# A nanobody against an excisionase family protein

The surface this nanobody covers has three parts: an extended stretch near the target's N-terminus, a short loop at the end of a helix, and one face of a helix near the C-terminus. The target is an excisionase family DNA binding protein from Verrucomicrobiaceae, possibly just one domain of it. Every structure and binding effect described here is predicted by computation, not measured.

Target sequence: MPPIRNIEPQNTMEHTEDRLISLAQAGERLSLSKRAIYRLIAKGDLPRPVKVGGATRLYASDITHYLVNLKSARK

Starting nanobody: QVQLQESGGGLVQAGGSLRLSCAASGSIFSTWSMGWYRQAPGKLRELVAAIGSEGGTMYADSVKGRFTISRDNAKNTVYLQMNSLKAEDTAVYYCNALVRERGRLYPYWGQGTQVTVSS

Co-folded model of the target and the binder:
């Protein structure tokens, strides 16, 4: 028998430290290509990235803010 | 242009409660998302709770069941009700708002309010 699953919606973040991530890593978290991440930034659905040593980065928390609004849009 | 003001921090004993408030002001009266972050000395800043424009929420696992984020869109204010406080909750708490302006998403931050939980 499979274990009893939680029947309530999950709205808990597993990774809360606000680490910098690459745009490729952002894509992995959202199941989107890096190009799609650039499109989300350009249309204002993700914040502008920061530059660290020339590398383009988002904060991990930027993804959470996107997700809370995506869940709201399904209503 | 958008200004955030936190209030409600302070010293509280373990097991106690506090309610943080963060009022957003400026030319834009509703925010795209708001969140509460915290940072303890020597640690990375962490996102504690976030709320979207339509009320979707997410919480850090460490605060689930104890903290509740809510917003009053008419007042452009976000709240964090913190119950069953633990020493580990001691940190500076920051309000954050993401505001869409002319097709871009801009972050705004408050100056922080100290929460200290004594045992």
């Amino acid at each position: 028998m499979p274990p009893i699953r939680n029947i309530e919606p999950q709205n808990t973040m597993e990774h809360t430290e606000d680490r910098l991530i690459s745009l490729a890593q952002a894509g992995e978290r959202l199941s989107l290509s890096k190009r799609a991440i650039y499109r989300l930034i350009a249309k204002g659905d993700l914040p502008r990235p920061v530059k660290v040593g020339g590398a383009t980065r988002l904060y991990a928390s930027d993804i959470t803010h996107y997700l809370v609004n995506l869940k709201s849009a399904r209503k | 242009q958008v200004q955030l003001q936190e209030s409600g921090g302070g010293l509280v004993q373990a097991g106690g409660s506090l309610r943080l408030s963060c009022a957003a002001s400026g030319s834009i009266f509703s925010t795209w998302s708001m969140g509460w972050y915290r940072q303890a000395p020597g640690k990375l800043r962490e996102l504690v709770a976030a709320i979207g424009s339509e009320g979707g929420t997410m919480y850090a696992d460490s605060v689930k069941g104890r903290f509740t984020i809510s917003r009053d869109n008419a007042k452009n204010t976000v709240y964090l009700q913190m119950n069953s406080l633990k020493a580990e909750d001691t940190a500076v708490y920051y309000c954050n708002a993401l505001v869409r302006e002319r097709g871009r998403l801009y972050p705004y931050w408050g100056q922080g309010t100290q929460v200290t939980v004594s045992s």

Numbering is sequential along each chain and follows no antibody scheme. Residues belong to the nanobody unless marked as the target's. Each variant is built on and compared with the template, the best design so far, which at first is the starting nanobody.

## The CDRs along the short loop and C-terminal helix

What happens with Arg100Glu and Leu105Ile in CDR3? The variant scores far below the template, and no reliable complex is predicted. In the template, Arg100 forms a salt bridge with target Asp45 and a hydrogen bond to the backbone of target Gly44, while Leu105 lies along the same loop. Glutamate would probably repel that aspartate, though the branched isoleucine may also fit poorly.

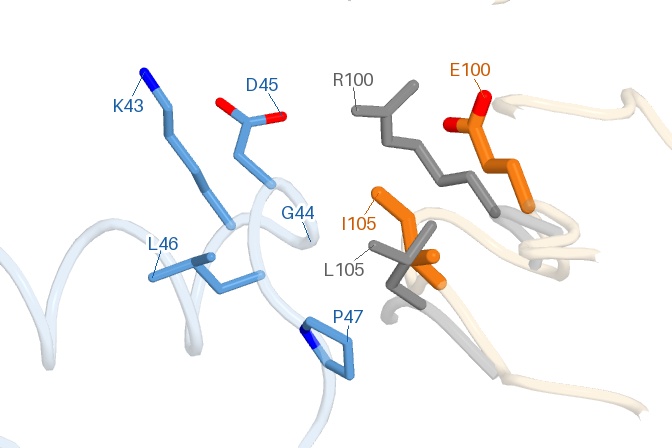
Arg100Glu and Leu105Ile laid onto the template's pose near target Gly44 to Pro47, with old side chains gray, new ones orange and target residues blue. Here and below, any dashes link polar atoms that lie close in one sampled model; some don't hold up in repeat predictions, and the text doesn't count them.

How do Thr57His in CDR2 and Leu98Ser in CDR3 fare? They rank worse. Position 57 only grazes the target with either side chain. Leu98 rests against target Pro47 and His65, whereas the smaller serine reaches only the histidine. The pose shifts and framework Tyr37 loses its hydrogen bonds to target Ser61 and His65, suggesting that bulk at 98 helps seat the nanobody.

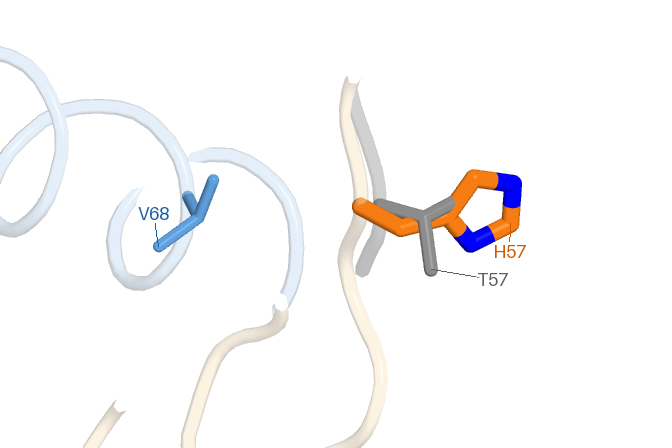
Thr57His near target Val68, with the old binder laid onto the new pose.

What about Ser33Asn in CDR1, with Arg100Gln and Arg104Gln? This variant is far inferior by the score, and its placement is uncertain. The template's Ser33 hydrogen bonds to target His65, where asparagine may be too large. Neutral glutamine cannot replace the salt bridge of Arg100. Removing Arg104 should ease repulsion from target Arg48, but any such benefit is outweighed.

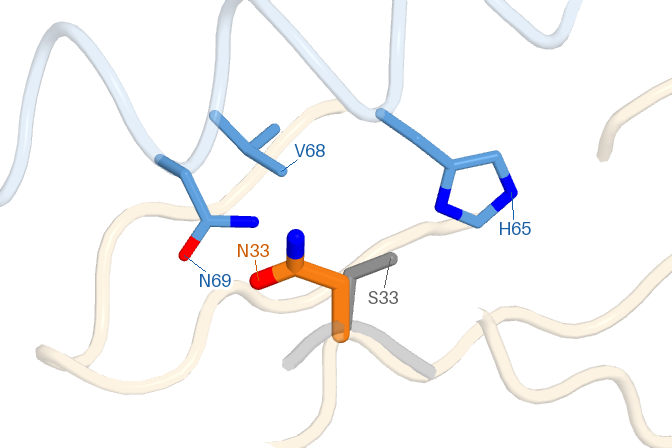
Ser33Asn laid onto the template's pose beside target His65, Val68 and Asn69.

What follows from Trp32Glu, Ile51Phe and Arg100Tyr, spread over all three CDRs? Predicted binding is greatly reduced, with no dependable binding geometry. Trp32 covers target Asp45, Tyr66 and Asn69 in the template, while Ile51 only brushes target Val68. The substitutions would put an acid near target Asp45 while removing its positive partner, a plausible cause of the drop.

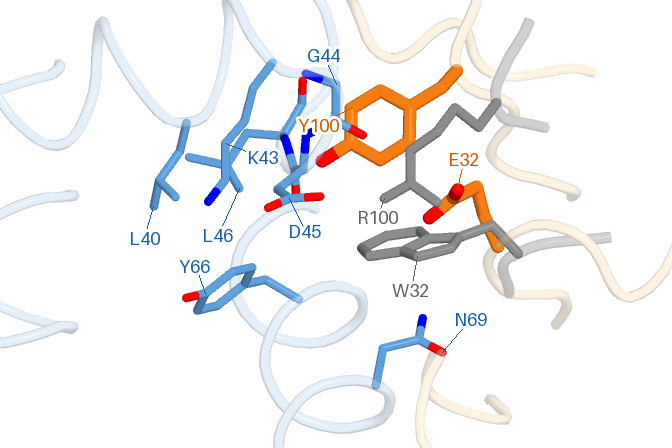
Trp32Glu and Arg100Tyr laid onto the template's pose near target Asp45, Tyr66 and Asn69.

Where do Ser33Leu and Gly35Ile in CDR1, with Tyr59His in CDR2, leave the design? It ranks far worse and cannot be placed on the target with confidence. Ser33 and Gly35 both sit by target His65, so larger hydrocarbon side chains may crowd it, and leucine cannot supply the serine's hydrogen bond. Tyr59 binds target Asn11 and Met13 through its backbone, which histidine could in principle also do.

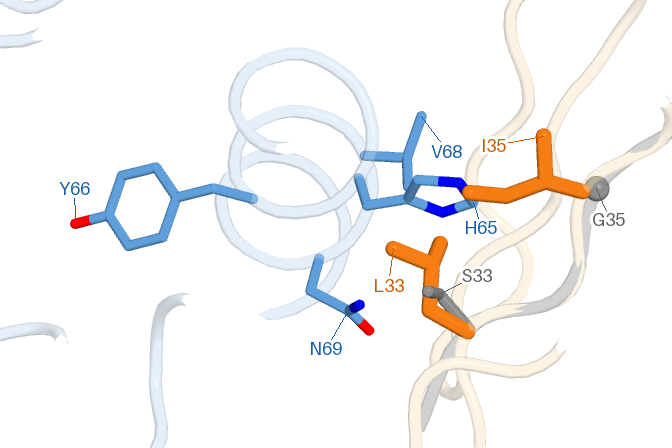
Ser33Leu and Gly35Ile laid onto the template's pose near target His65 and Asn69.

What comes of Met58Leu in CDR2, with Leu98Tyr and Leu105Met in CDR3? Predicted binding is improved, and this variant becomes the template. Tyr98 keeps the leucine's contacts with target Pro47 and His65 and adds hydrogen bonds to target Ser61 and Asp62. A ring tipped with a hydroxyl seems well suited to this partly polar site, although its effect is not isolated.

Met105 forms a backbone hydrogen bond with target Gly44. Leu58 stays on target Val68 and reaches Lys71, giving up the methionine's other contacts. As the pose shifts, Arg104 gains hydrogen bonds to the backbone of target Ile41 and Leu46, and Trp32 loses contact with target Asp45 and Asn69.

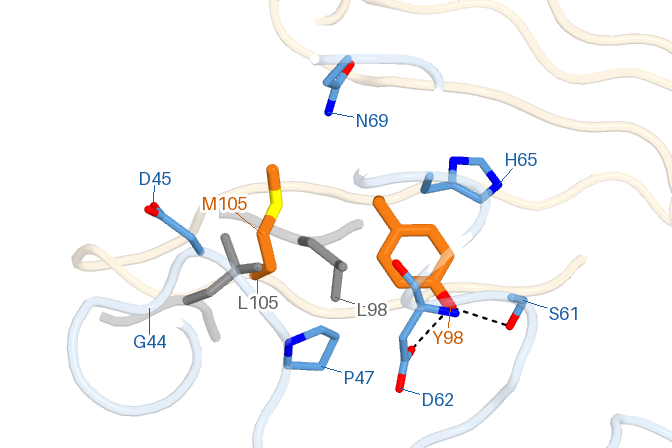
Leu98Tyr and Leu105Met among target Gly44, Pro47, Ser61, Asp62 and His65.

## CDR2 and CDR3 at either end of the helix

How does the template respond to Glu54Ser and Gly56Pro in CDR2? The variant scores above it and takes its place. Glu54 gives up a salt bridge with target Lys75, while the shorter serine nestles against target Ser72 and hydrogen bonds to it. Pro56 trades the glycine's backbone hydrogen bond to that residue for close contact with target Lys71 and Ser72. Ser53 also gains a bond to target Ser72, so a snugger, stiffer turn may be worth more than the charge pair.

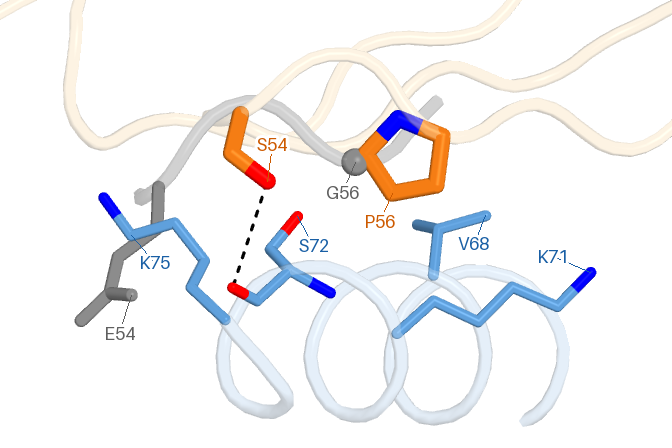
Glu54Ser and Gly56Pro beside target Lys71, Ser72 and Lys75.

What is the effect of Ser54Thr, Asn96Ser and Pro107Asn? The result is inferior by the score. Thr54 keeps only part of the serine's hydrogen bonding to target Ser72. In CDR3, Ser96 still bonds to target His65 but fits less closely, and Asn107 exchanges contact with target Pro47 for a hydrogen bond to target Ser61. Tyr98 loses its hold on that serine, so the new bond may simply displace a useful one.

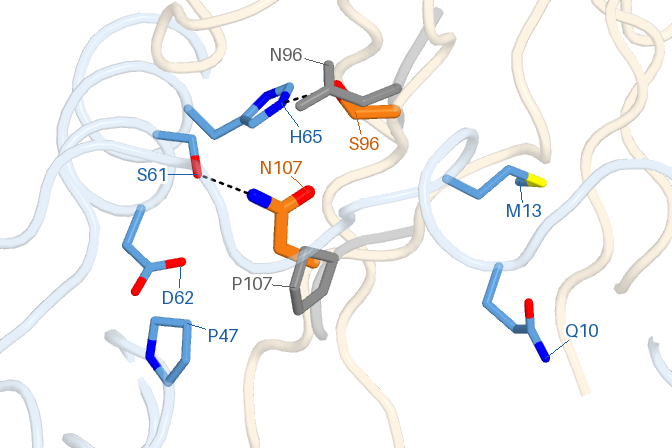
Asn96Ser and Pro107Asn near target Pro47, Ser61 and His65.

What if Tyr98Leu and Met105Leu restore the starting residues, alongside Tyr106Glu? The variant ranks far worse. Leu98 still meets target Pro47 and His65 but cannot hydrogen bond to target Ser61 or Asp62. Leu105 keeps its backbone bond while moving from target Leu46 and Pro47 toward Asp45. Glu106 comes only fleetingly near target Arg48, apparently offering little in return.

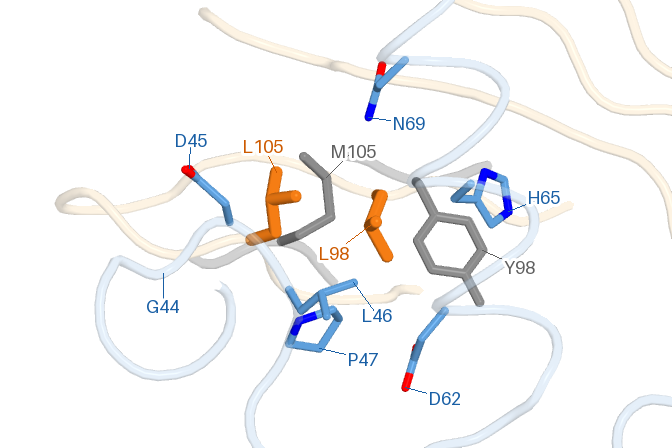
Tyr98Leu and Met105Leu near target Asp45, Pro47, Asp62 and His65.

How do Tyr98His and Pro107Glu compare with the template? They score far below it. The shorter histidine keeps a hydrogen bond to target Asp62 but misses target Ser61. Glu107 leaves target Pro47 and forms a salt bridge with target Arg5, yet also sits near the target's acidic Asp18 and Asp62. Repulsion may contribute to the shifted pose, in which Met105 loses its backbone bond to target Gly44.

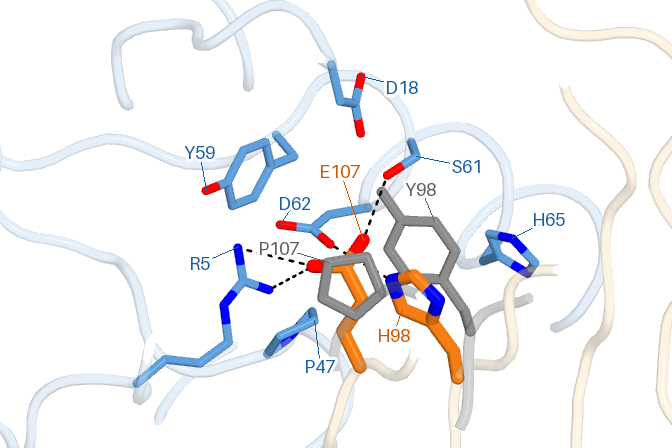
Tyr98His and Pro107Glu among target Arg5, Asp18, Pro47, Ser61 and Asp62.

What do Pro56Leu and Arg104Ile do together? Predicted binding is reduced. Leu56 touches target Lys71 and Ser72 as proline does, but the pose moves, and Ser53 and Ser54 lose backbone bonds to target Ser72. Ile104 lies against target Arg48 without repelling it, yet cannot make the arginine's hydrogen bonds to the backbone of target Ile41 and Leu46. Those bonds may matter more than the nearby like charge.

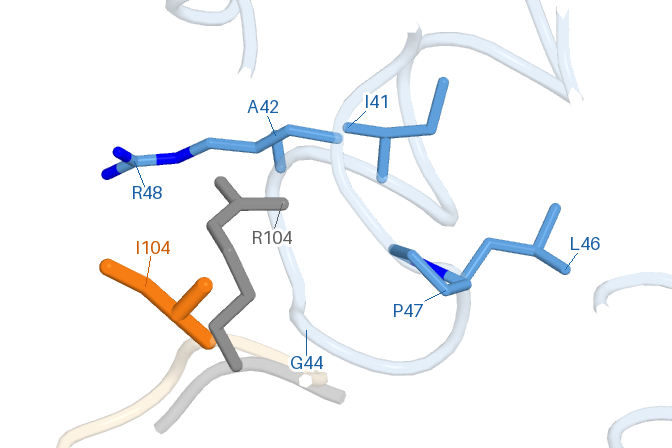
Arg104Ile near target Ile41, Gly44, Leu46 and Arg48.

What results when Ser54Gly accompanies Tyr98Leu and Met105Leu? This combination is far inferior by the score. Gly54 retains only a backbone bond to target Ser72. Leu98 again lacks the tyrosine's polar contacts, and in the shifted pose Leu105 lies along the short loop without bonding to target Gly44. A second large drop with the same two reversions points to Tyr98, Met105 or both as important.

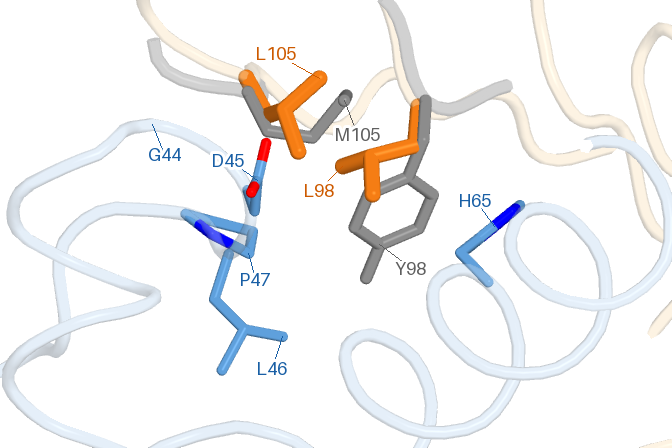
Tyr98Leu and Met105Leu near target Gly44 to Pro47 and His65, with the old binder laid onto the new pose.

## The rim and center of the interface

How does a variant with Gly35Leu, Arg102Gly and Tyr106Ser rank? It ranks far worse. Position 35 only skims target His65 before and after, and the two CDR3 positions make no lasting target contact. Nevertheless, the pose shifts, and framework Tyr37, Arg45 and Leu47 lose contacts with target Ser61, Glu17 and Thr64, respectively. The cause is probably indirect, perhaps crowding at 35 or a looser CDR3.

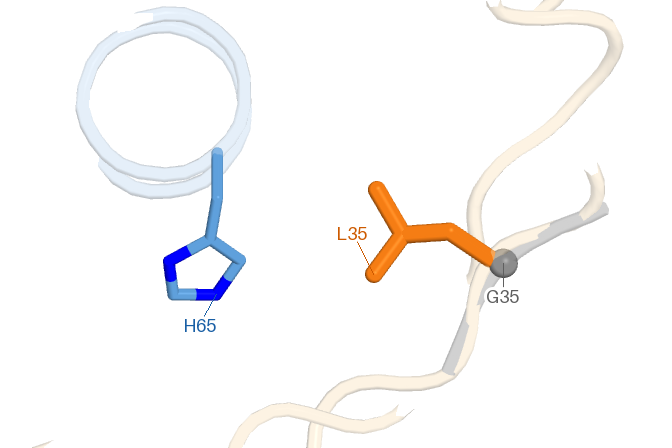
Gly35Leu beside target His65, with the old binder laid onto the new pose.

What about Gly55Tyr in CDR2 and Tyr106Gln in CDR3? The pair is superior by the score and is carried forward in the template. Neither position touches the target consistently, before or after, so direct contacts do not explain the gain. Elsewhere, framework Glu46 gains a hydrogen bond to target Thr16, and the backbone bond of Arg45 moves from target Glu17 to Asp18, while Ser33 and Ser54 loosen their contacts somewhat.

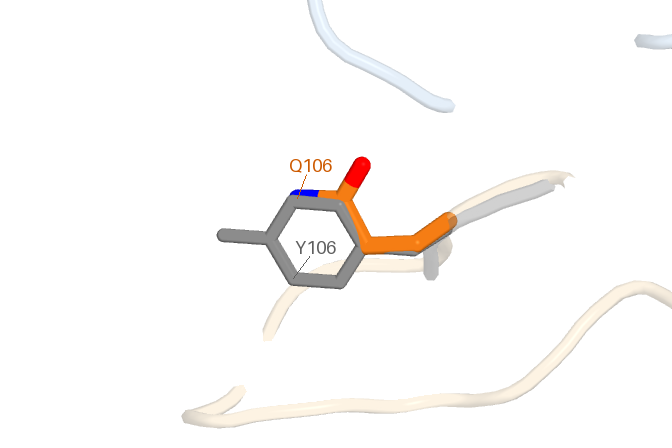
Tyr106Gln, with the old binder laid onto the new pose and no target residue close enough to draw.

What happens on returning to the starting residues with Pro56Gly, Leu58Met and Met105Leu? Predicted binding is sharply reduced. Gly56 merely brushes the helix where proline fits closely. Met58 keeps target Val68 but turns from target Asn11 and Met13 toward Thr64 and Leu67, and Leu105 swaps target Leu46 for Asp45. The framework bonds to target Thr16 and Asp18 gained in the template disappear too. Since Tyr98 is still present, it is evidently not enough by itself.

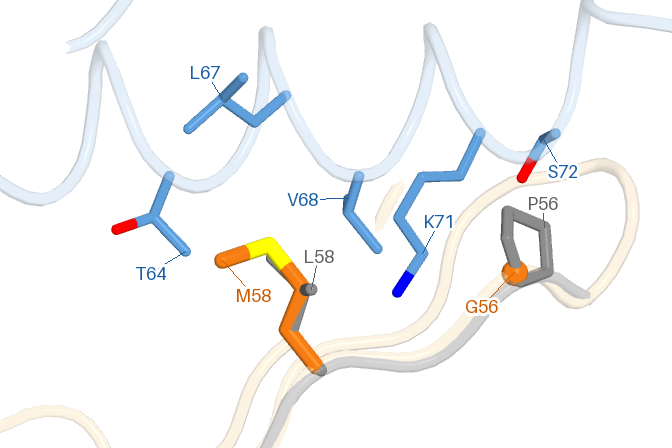
Pro56Gly and Leu58Met along target Thr64, Val68, Lys71 and Ser72, with the old binder laid onto the new pose.

How do Thr57Tyr and Tyr98Arg fare? The variant scores far below the template. Position 57 goes from grazing target Asn11 to forming a backbone hydrogen bond with it. Arg98 bonds to target Ser61 and forms a salt bridge with target Asp62, but leaves target Pro47, and Met105 loses contact with target Leu46 and Pro47. The charge pair seems a poor exchange for the ring's nonpolar contact, though Tyr57 may share the cost.

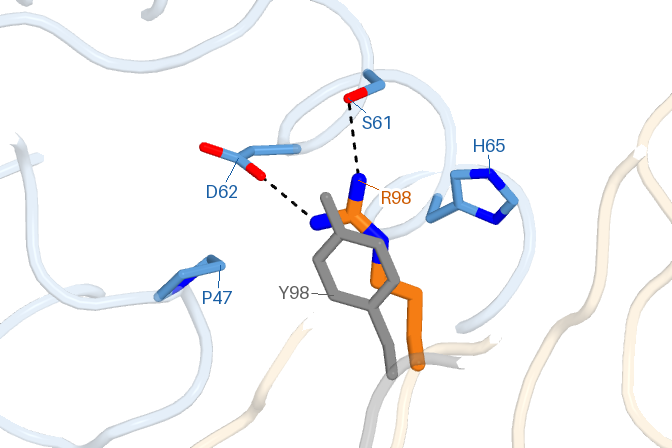
Tyr98Arg among target Pro47, Ser61, Asp62 and His65.

## The whole interface

The best design overall carries Glu54Ser, Gly55Tyr, Gly56Pro, Met58Leu, Leu98Tyr, Leu105Met and Tyr106Gln. It ranks far better than the starting nanobody, and its interface is predicted with confidence.

Final nanobody: QVQLQESGGGLVQAGGSLRLSCAASGSIFSTWSMGWYRQAPGKLRELVAAIGSSYPTLYADSVKGRFTISRDNAKNTVYLQMNSLKAEDTAVYYCNAYVRERGRMQPYWGQGTQVTVSS

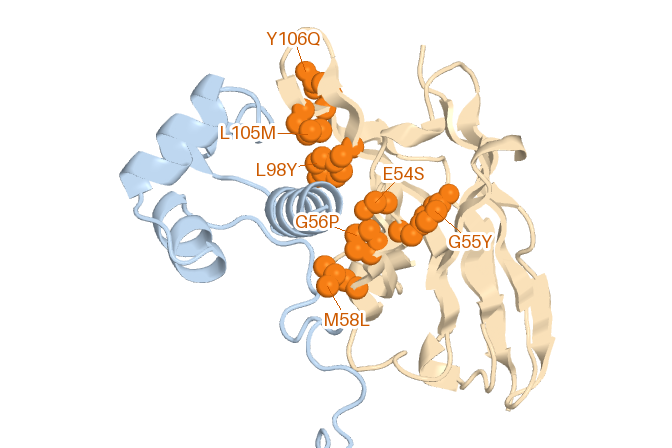
The final complex, with the target pale blue, the nanobody pale orange and side chains that differ from the start as orange spheres.

What does this target want from a binder? Substitutions always came in groups, so preferences at single positions are inferences. At the center, the predictions favor tyrosine at 98, with its ring against target Pro47 and His65 and hydrogen bonds to target Ser61 and Asp62. Around target His65, they favor polar Ser33, Tyr37 and Asn96, with glycine left at 35.

Along the target's short loop, the preferred residues are Arg100 for the charge of target Asp45, Arg104 for exposed backbone carbonyls, and nonpolar Met105 and Pro107 against target Pro47. At the helix's far end, a small polar Ser54 and rigid Pro56 suit target Ser72, while Leu58 links target Val68 to Met13. Framework Arg45, Glu46 and Leu47, with Tyr59 and Asp61, hold the target's N-terminal stretch, largely through backbone hydrogen bonds.

The predictions disfavor acids facing target Asp45 or Asp62, added bulk at 33 and 35, and new salt bridges that come at the expense of close nonpolar contact with target Pro47.